Substitutions in an antibody Fv against an EthD domain-containing protein

The target was an EthD domain-containing protein from Bacillales, and the chain modelled here may be only one domain of it. The site considered was a mixed surface, part helix and part strand, with acidic, basic and greasy side chains close together. The binder was an antibody Fv, with a heavy chain (HC) and a light chain (LC). Residues are numbered sequentially along each chain, not by an antibody scheme. All structures and outcomes described below are computed predictions; nothing was measured.

The target sequence: MAKFIVLYEEPNDKDGFEKHYMDVHIPLVNELPDIKRTSLDRVVNADNAKSAFYLHVEIEYEDLATLNASLSSPAGQKVKEDAVNLAPFLQAPPQILITD

The starting HC and LC sequences: VH: QVQLQESGPGLVKPSETLSLTCAVSGYSISNGYLWGWIRQPPGKGLEWIGSIYYTGSAYYNPSLKSRVTISVDTSKNQFSLKLSSVTAADTAVYYCAGAEVLGQSKLNWGQGTLVTVSS VL: QSVLTQPPSVSAAPGQKVTISCSGSSSNIGKRGVSWYQQLPGTAPKLLIYDNDERASGIPDRFSGSKSGTSATLGITGLQTGDEADYYCGTSEKNTVGVFGGGTKLEIK

Here is the predicted structure of the unmutated complex.
């Protein structure tokens, strides 16, 4: 089991982030091949965190090879390209973790 | 924990507008779900009517698109369905539903409400 | 007219096992999670399986799901008379809350 994890810090434009994220980014993420499971969780509290975290997204795959193939696919490229469109709403780039 | 409850008239006259509201409880309507309406005519299968993000972006079954409007009221934690120019063919059990915006394979269903279109 | 294809009916005796197939496309089952619902007469659909093979809370392990390519299967073992119902597969497509099969009537004989 491998996971692609994205942590967003508090956006500087919450309404703009939410509209683009839900209307554009999420539909692109749902086109990624071979996803096993997903979660989207809003951060309500973070003890000992260095950042004001806002949103945690997790995409689970069967294994790391499947994860890498999915992210390298044409659908994965579209998700990466759309991350540029989120940047104006964010104070910092999202933090990305890959676990296996 | 997400609970959905339909409300609205159970009887609608032909040519009038069917209007239903879904009250969402145990979860904020703007948190991370795609909301929508599904119907089931008597003795038939399930038909998707339309969906809406809390942002107001709505999507409809092409077969119904000219007659359907779905809207959201975040201040009341509710969303709604209007289906215009109804006929007897629109008699069905109407369900409101919600699914997590990622994956969208797990639906939370309301209890359903029968709407009969009759003179 | 259903987007997903299911057999219209299946039957088996109490205690036996049955499988119900669901066929879709690359735009739905091929990349989205599959769910299965049980609908007893006069009731709302009840979630049995989600994310292809995850049982919903309170669903016994005699219900199982699997997915391969653009097809999915619901398996039911140890059939009981209370299992007589309509069974629907569902998934999603872009911006939908549900894309459904036509339903399969399970008869216990």
């Amino acid at each position: 089991m491998a996971k692609f994890i994205v942590l967003y810090e508090e956006p500087n434009d919450k309404d703009g982030f939410e509209k683009h994220y839900m209307d554009v980014h999420i539909p692109l993420v749902n086109e990624l091949p071979d996803i096993k499971r997903t979660s989207l969780d809003r951060v309500v509290n973070a003890d000992n965190a260095k950042s004001a975290f806002y949103l945690h997204v997790e995409i689970e795959y069967e294994d790391l090879a499947t994860l890498n193939a999915s992210l390298s696919s044409p659908a994965g490229q579209k998700v990466k390209e759309d991350a540029v469109n989120l940047a104006p709403f964010l104070q910092a780039p999202p933090q990305i973790l890959i676990t296996d | 924990q997400v609970q959905l409850q339909e409300s609205g008239p159970g009887l609608v006259k032909p040519s009038e507008t069917l209007s239903l509201t879904c009250a969402v409880s145990g979860y904020s309507i703007s948190n991370g779900y795609l909301w929508g309406w599904i119907r089931q005519p008597p003795g038939k299968g399930l038909e998707w009517i339309g969906s809406i993000y809390y942002t107001g972006s709505a999507y409809y079954n092409p077969s119904l698109k000219s007659r359907v409007t779905i809207s959201v009221d975040t201040s009341k934690n509710q969303f709604s369905l209007k289906l215009s120019s109804v006929t007897a063919a629109d008699t069905a059990v109407y369900y409101c539903a919600g699914a997590e915006v990622l994956g969208q394979s797990k639906l939370n269903w309301g209890q359903g409400t029968l709407v009969t279109v009759s003179s | 007219q259903s987007v997903l294809t299911q057999p219209p009916s299946v039957s088996a005796a109490p205690g036996q096992k049955v499988t119900i197939s669901c066929s879709g496309s690359s735009s739905n089952i091929g990349k989205r999670g599959v769910s299965w619902y049980q609908q007893l007469p006069g009731t709302a659909p009840k979630l049995l399986i989600y994310d292809n093979d995850e049982r919903a809370s309170g669903i016994p392990d005699r219900f199982s799901g699997s997915k391969s390519g653009t097809s999915a299967t619901l398996g039911i073992t140890g059939l009981q008379t209370g299992d007589e119902a309509d069974y629907y597969c569902g998934t999603s497509e872009k911006n939908t809350v549900g894309v459904f099969g036509g339903g399969t009537k399970l008869e216990i004989k």

On the target, the helical part of the site included Glu18, Lys19, Met22, Asp23, Ile26, Pro27, Asn30 and Glu31, and the strands supplied Arg37, Thr38, Leu40, Arg42 and Leu55. The starting Fv could not be placed on this surface reliably, so its own contacts are unknown.

The first variant paired HC G103H, in CDR-H3, with LC R32L, in CDR-L1. The predicted effect of the two substitutions on binding was detrimental, and the starting design was kept. Neither the old nor the new side chains could be assigned contacts, so the models do not explain the loss. What can be said is that LC Arg32 gave up a positive charge, and HC Gly103 gained a bulky ring.

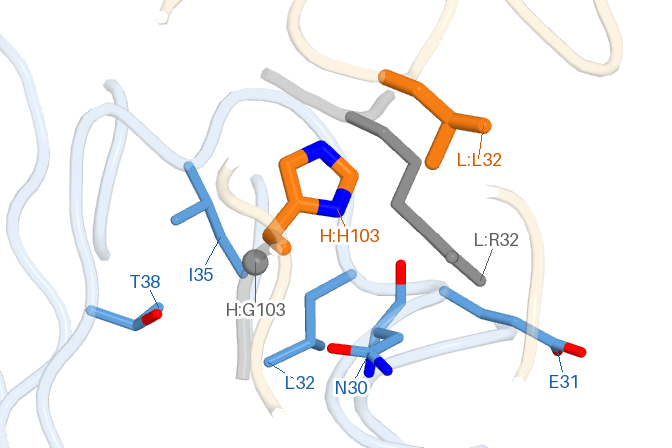
LC R32L and HC G103H, with the old side chains in gray, the new ones in orange and target residues including Asn30, Glu31 and Thr38 in blue. In every panel, a dashed line is a polar contact in that particular model; the discussion ignores those that don't recur across predictions.

Next came HC S30L in CDR-H1 with HC T55S in CDR-H2. Predicted affinity for the target after these substitutions was reduced, and the starting design stayed in place. Again there was no dependable interface before or after. S30L replaced a small polar side chain with a greasy one, while T55S only removed a methyl group, but the models cannot say which mattered.

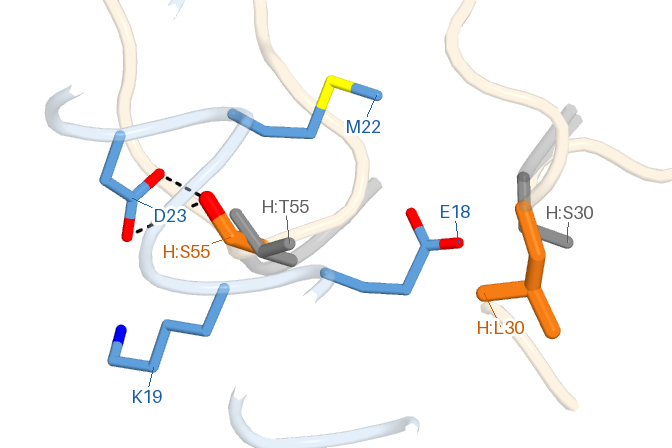
HC T55S and HC S30L beside target residues Glu18, Lys19, Met22 and Asp23.

The variant carrying HC G32Y, in CDR-H1, and LC E54D, in CDR-L2, was thought to leave this binder better able to bind the target, and it became the best design so far. A defined interface now appeared. HC Tyr32 was modelled hydrogen bonding to Glu18 and Arg42 of the target and lying against Tyr21, Met22, Leu40 and Leu55. LC Asp54 had no lasting contact. The likely reason is that a tyrosine offers both a ring and a hydroxyl where glycine offers neither, though the two substitutions were not separated.

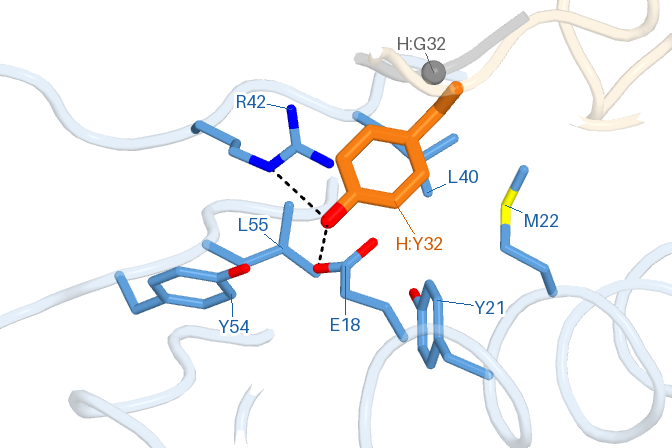
HC G32Y with target residues Glu18, Tyr21, Met22, Leu40, Arg42, Tyr54 and Leu55.

The HC Y32I and HC S57V substitutions were together predicted to reduce affinity for the target by a large margin, so the best design so far was unchanged. HC Tyr32 had the contacts just described, and HC Ser57, in CDR-H2, had hydrogen bonded to target residues Lys19 and Asp23. With both changed, the complex could no longer be placed with confidence. Isoleucine and valine are greasy and cannot make side-chain hydrogen bonds, which probably hurt beside charged target residues.

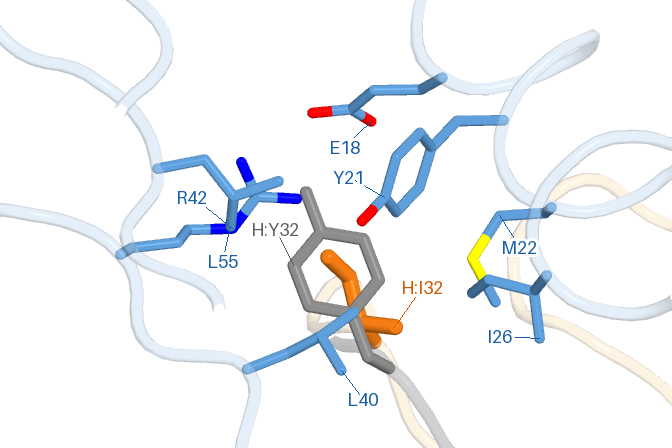
HC Y32I near target residues Glu18, Tyr21, Met22, Ile26, Leu40, Arg42 and Leu55.

Computed scoring of HC Y32H with HC L102I against the target placed the pair below the best design so far, which was retained. HC Leu102, in CDR-H3, had sat among target residues Ile26, Val29, Thr38 and Leu40. Neither new residue could be given a trustworthy position. Histidine is polar and aromatic but smaller than tyrosine, so it may not have filled the same space; the share owed to L102I is unknown.

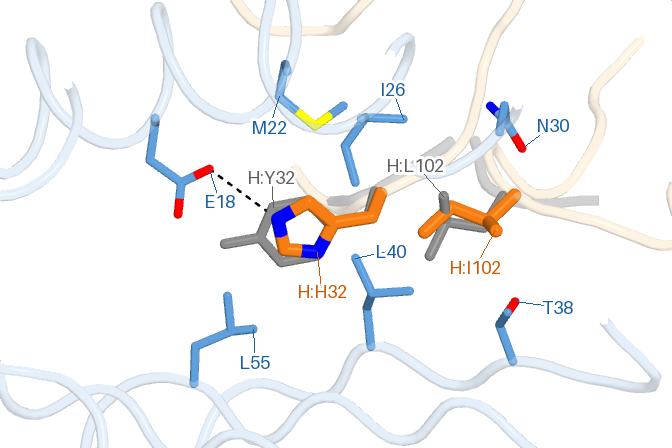
HC Y32H and HC L102I with target residues including Glu18, Met22, Ile26, Thr38, Leu40 and Leu55.

The predicted effect of HC N31S, in CDR-H1, with HC Y59F, in CDR-H2, was neutral, and the pair was not carried forward. HC Asn31 had made only slight contact with target residues Met22 and Arg42, and Ser31 did the same. HC Tyr59 had grazed Asp23, a contact that Phe59 did not keep. LC Asp54 now formed a salt bridge with Arg37 of the target. Little changed at the edited positions, which fits the flat outcome.

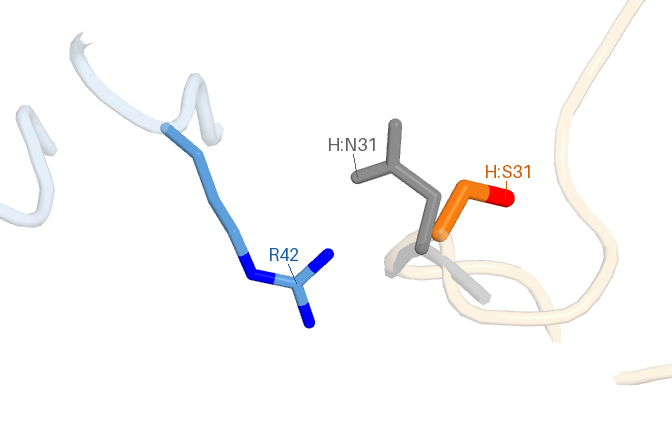
HC N31S beside target residue Arg42.

Predicted affinity after HC Y32K and HC Y33L, neighbors in CDR-H1, was greatly reduced, and the best design so far stood. HC Tyr33 had made only minor contact with target Met22, whereas HC Tyr32 was central to the modelled interface. That interface was not recovered in the variant. Lysine would bring a positive charge near the target's Arg42 and lose the aromatic ring, a plausible cause of at least part of the drop.

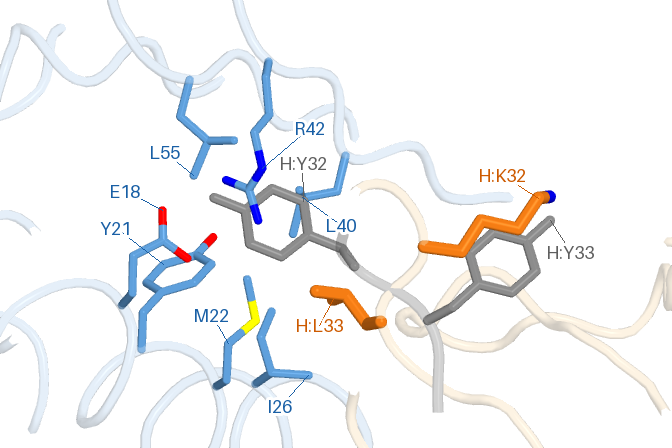
HC Y32K and HC Y33L with target residues including Glu18, Tyr21, Met22, Leu40, Arg42 and Leu55.

The variant with HC Y32I and HC L102Q was thought to leave this binder far less able to bind the target, and it was set aside. HC Tyr32 had again been bonded to Glu18 and Arg42, and HC Leu102 had rested on the target's Ile26, Val29, Thr38 and Leu40. Neither set of contacts could be confirmed afterward. Glutamine is polar and suits a largely greasy pocket poorly, but its effect cannot be separated from that of Y32I.

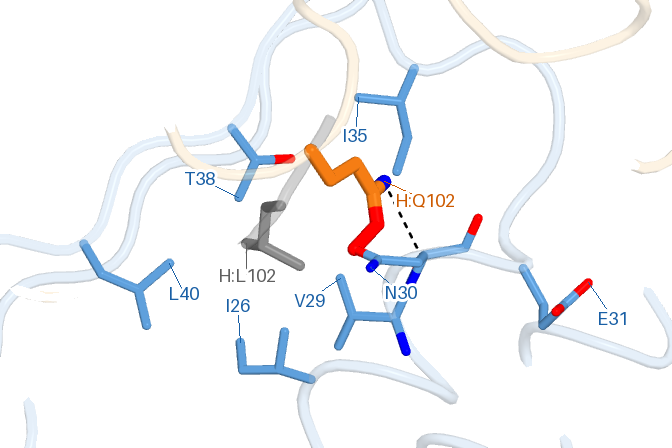
HC L102Q with target residues Ile26, Val29, Asn30, Glu31, Ile35, Thr38 and Leu40.

The HC N31Q and HC L102E substitutions were predicted to reduce affinity for the target strongly, leaving the best design so far as it was. HC Asn31 had contributed little, touching Met22 and Arg42 lightly, while HC Leu102 had been well surrounded by the target. The variant gave no reliable interface to compare. A negative charge placed among Ile26, Val29 and Leu40 would be costly, and that is the likelier source of the loss.

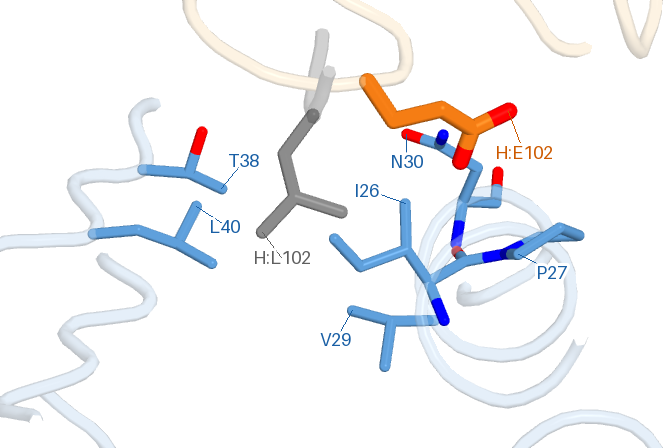
HC L102E, with the variant laid onto the earlier design's pose, near target residues Ile26, Pro27, Val29, Asn30, Thr38 and Leu40.

Computed scoring of HC Y53P with HC Y59G, both in CDR-H2, placed the pair far above the previous best, and it became the best design so far. The contacts do not readily account for this. HC Tyr53 had lain against target Met22, and Pro53 touched Met22 and Asp23 only lightly; HC Gly59 lost the faint contact with Asp23. Elsewhere LC Asp54 gained a salt bridge with Arg37 of the target, while LC Lys94 left Pro27. Less bulk in CDR-H2 may have helped, but neither substitution can be credited alone.

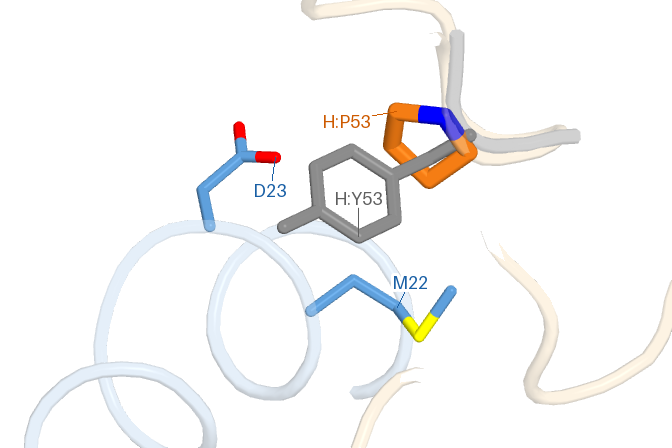
HC Y53P beside target residues Met22 and Asp23.

The predicted effect of HC Y32G and HC G103F on binding was strongly detrimental, and neither was carried forward. HC Tyr32 had kept its bonds to target Glu18 and Arg42, and HC Gly103 had made a hydrogen bond from its backbone to Asn30 of the target. No dependable pose remained. Y32G removed the whole side chain, so losing its ring and hydroxyl is a reasonable partial explanation; the large Phe103 may also have been hard to fit.

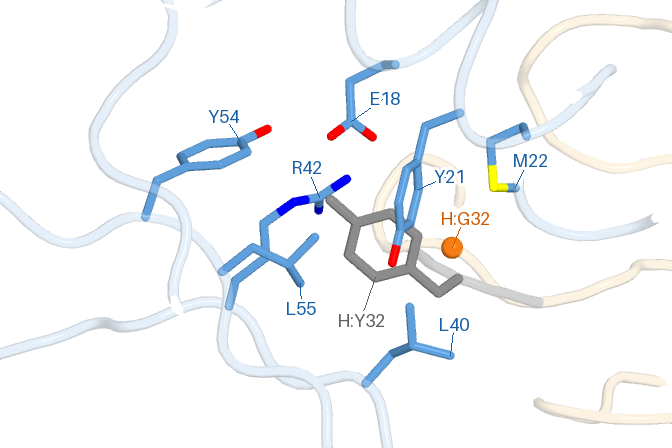
HC Y32G, with the variant laid onto the earlier design's pose, near target residues including Glu18, Tyr21, Met22, Leu40, Arg42 and Leu55.

Predicted affinity after HC Y54L, in CDR-H2, and HC E100P, in CDR-H3, was greatly reduced, and the best design so far was kept. HC Tyr54 had hydrogen bonded to target residues Glu18 and Arg42, while HC Glu100 had only a marginal contact with Thr38. The modelled interface was lost. Leucine cannot replace tyrosine's hydrogen bonds to charged partners, which may explain some of the fall.

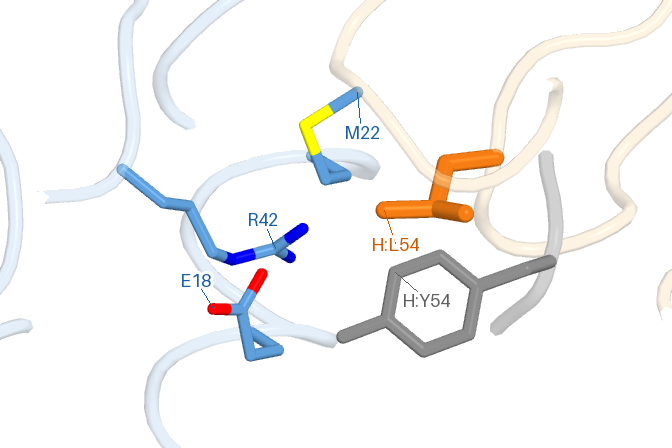
HC Y54L with target residues Glu18, Met22 and Arg42.

The variant with HC N31S and HC L34Y, both in CDR-H1, was thought to leave this binder better able to bind the target, and it became the best design so far. HC Ser31 kept a slight contact with target Arg42 but not with Met22. HC Leu34 had lacked a steady contact, and Tyr34 now lightly met Met22, Ile26 and Pro27. LC Asn95 also settled against Pro27, while HC Tyr54 lost its bond to Arg42. The larger aromatic side chain at 34 may have helped, since N31S had accompanied a neutral result earlier, but that was in a different background.

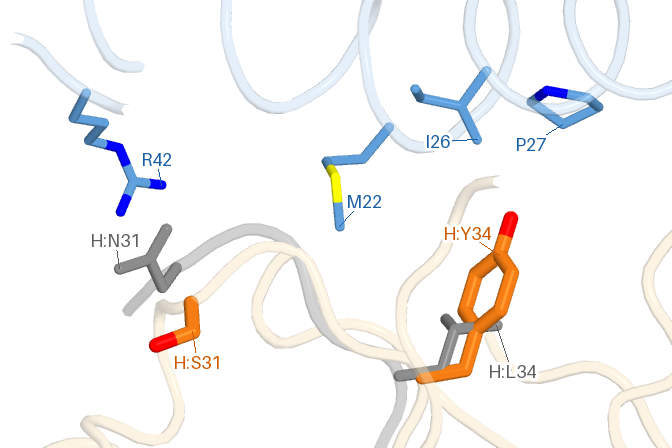
HC N31S and HC L34Y with target residues Met22, Ile26, Pro27 and Arg42.

The HC S30H and HC S57K substitutions were predicted to reduce affinity for the target, and the best design so far remained. HC residue 30 kept its backbone hydrogen bond to Arg42 of the target, as serine and as histidine alike. HC Ser57 had hydrogen bonded to Lys19 and Asp23; Lys57 only leaned against Asp23. LC Asp53 gained a salt bridge with Arg37, but HC Pro53 and Thr55 lost contacts with Met22 and Glu18. Placing a second positive charge near Lys19 was probably unhelpful.

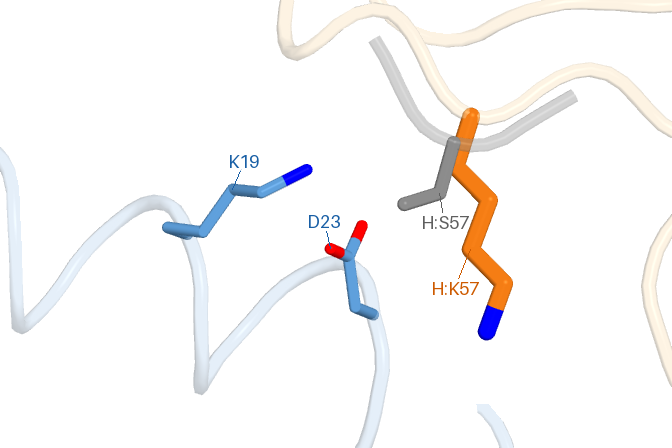
HC S57K beside target residues Lys19 and Asp23.

Computed scoring of HC Y32L with HC Y54K placed the pair far below the best design so far, which was not replaced. HC Leu32 still covered target Met22, Leu40 and Leu55 but lost the hydrogen bonds to Glu18 and Arg42. HC Lys54 exchanged tyrosine's hydrogen bond to Glu18 for a salt bridge. HC Ser57 also lost its bond to Lys19. The result suggests that greasy contact at 32, even with a new salt bridge nearby, did not make up for the missing polar contacts.

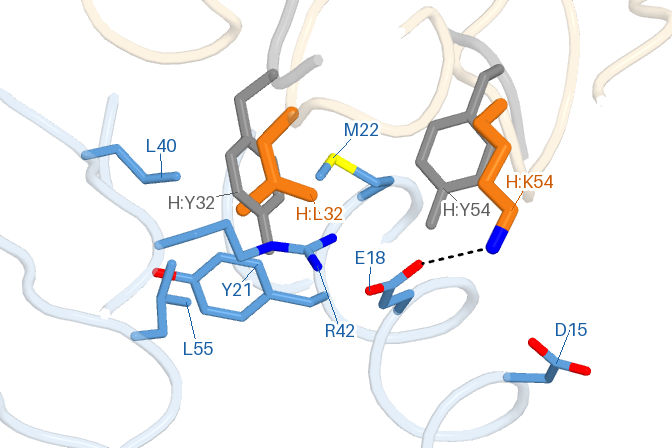
HC Y32L and HC Y54K with target residues including Glu18, Met22, Leu40, Arg42 and Leu55.

The predicted effect of HC S30G with HC L102Y on binding was detrimental, and the best design so far was unchanged. HC Gly30 retained the backbone bond to target Arg42. HC Tyr102 kept all of leucine's neighbors, Ile26, Val29, Thr38 and Leu40, and added Asn30. However, HC Gly103 lost its backbone hydrogen bond to Asn30. Tyrosine's extra bulk may have disturbed that neighbor, although the contacts alone do not settle it.

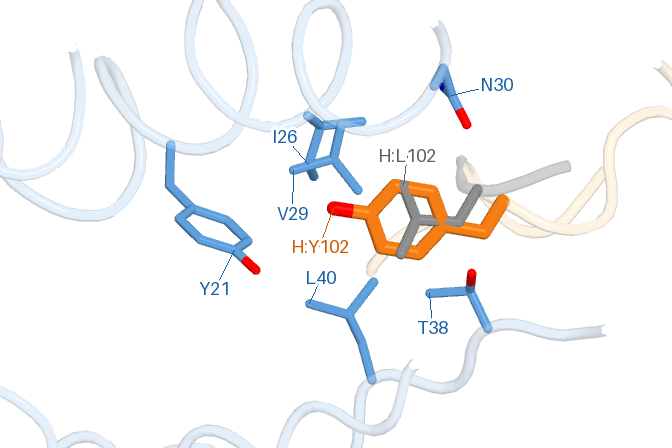
HC L102Y with target residues Tyr21, Ile26, Val29, Asn30, Thr38 and Leu40.

Predicted affinity after HC V101Q, in CDR-H3, and LC N95R, in CDR-L3, was greatly reduced, and neither was adopted. The edited residues kept their listed contacts: HC residue 101 with target Met22 and Ile26, plus a backbone hydrogen bond to Asn30, and LC residue 95 with Pro27. The one recorded loss was HC Tyr32's bond to Arg42. Polar glutamine against Met22 and Ile26 may be unfavorable, but the contacts do not explain so large a drop.

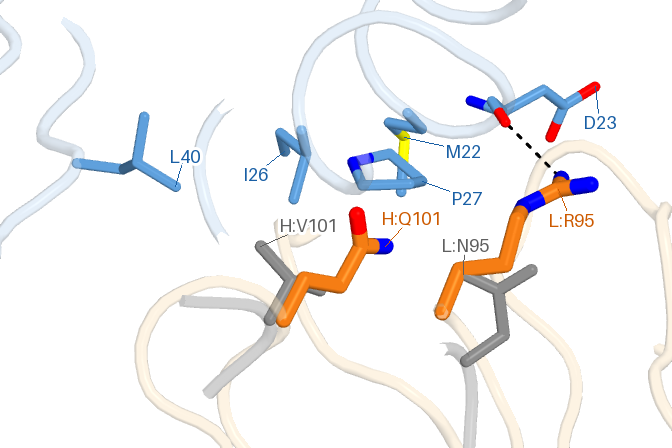
HC V101Q and LC N95R with target residues Met22, Asp23, Ile26, Pro27 and Leu40.

The variant with HC Y33F, in CDR-H1, and HC S57W, in CDR-H2, was thought to leave this binder far less able to bind the target, and the best design so far was retained. HC Phe33 kept the slight contact with target Met22. HC Trp57 lay against Asp23 but lost serine's hydrogen bonds to Lys19 and Asp23, while HC Thr55 gained one to Asp23. A large aromatic side chain seems a poor substitute for a small hydroxyl between two charged residues.

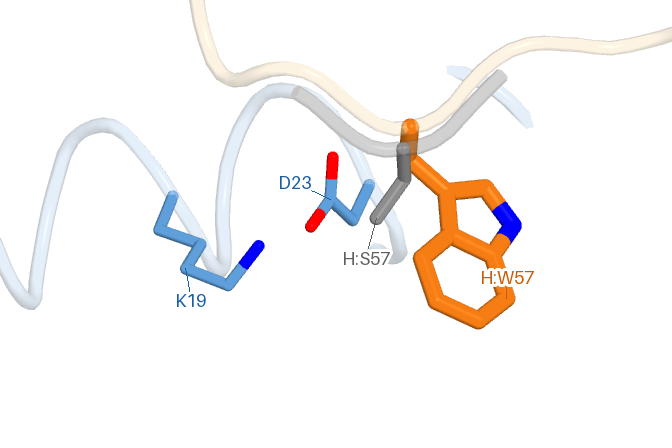
HC S57W beside target residues Lys19 and Asp23.

The overall best was therefore the design carrying HC G32Y, N31S, L34Y, Y53P and Y59G with LC E54D. It was predicted to bind far better than the starting Fv, through a confidently modelled interface.

The sequences of this best design: VH: QVQLQESGPGLVKPSETLSLTCAVSGYSISSYYYWGWIRQPPGKGLEWIGSIPYTGSAGYNPSLKSRVTISVDTSKNQFSLKLSSVTAADTAVYYCAGAEVLGQSKLNWGQGTLVTVSS VL: QSVLTQPPSVSAAPGQKVTISCSGSSSNIGKRGVSWYQQLPGTAPKLLIYDNDDRASGIPDRFSGSKSGTSATLGITGLQTGDEADYYCGTSEKNTVGVFGGGTKLEIK

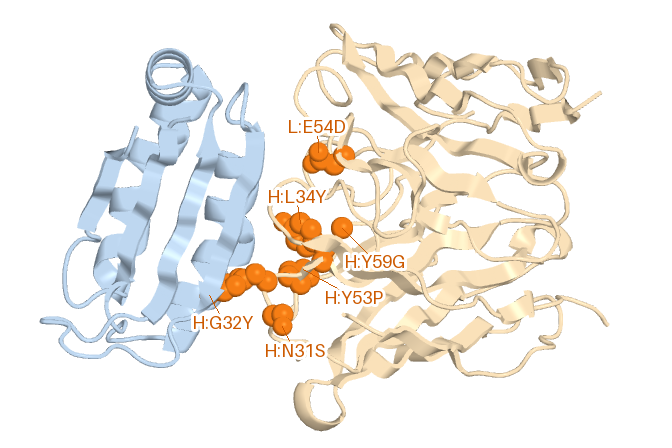
The whole final complex, with the target in pale blue, the binder in pale orange and the side chains that differ from the start as orange spheres.

What the predictions favor is a binder that treats this site as two kinds of surface. Around target Glu18 and Arg42, they favor tyrosine at HC 32, where an aromatic ring and a hydroxyl work together. Isoleucine, histidine, lysine, glycine and leucine all appeared in poorer variants, though always with a second substitution. Tyrosine at HC 54 also looks worth keeping, since leucine and lysine there accompanied large losses. At HC 57, a small hydroxyl side chain suits Lys19 and Asp23; valine, lysine and tryptophan all came with losses.

Around Ile26, Val29, Thr38 and Leu40, the predictions favor leucine at HC 102. Glutamine and glutamate came with large losses, and even isoleucine and tyrosine with plain ones. Valine at HC 101 fits Met22 and Ile26, and glycine at HC 103 is the safer choice, as histidine and phenylalanine both fared worse in pairs. Proline at HC 53 and glycine at HC 59 arrived together with a large gain, so they are best kept together until tested apart.

On the light chain, the final model favors charge matching: Lys31 and Arg32 with Glu31 of the target, and Asp54 with Arg37. Asn95 rests on Pro27. The main things to avoid are greasy replacements for the hydrogen-bonding residues at HC 32, 54 and 57, polar or charged ones at HC 102, and added bulk at HC 57 and 103. Because every variant combined two substitutions, each of these lessons would be firmer after single changes were tested.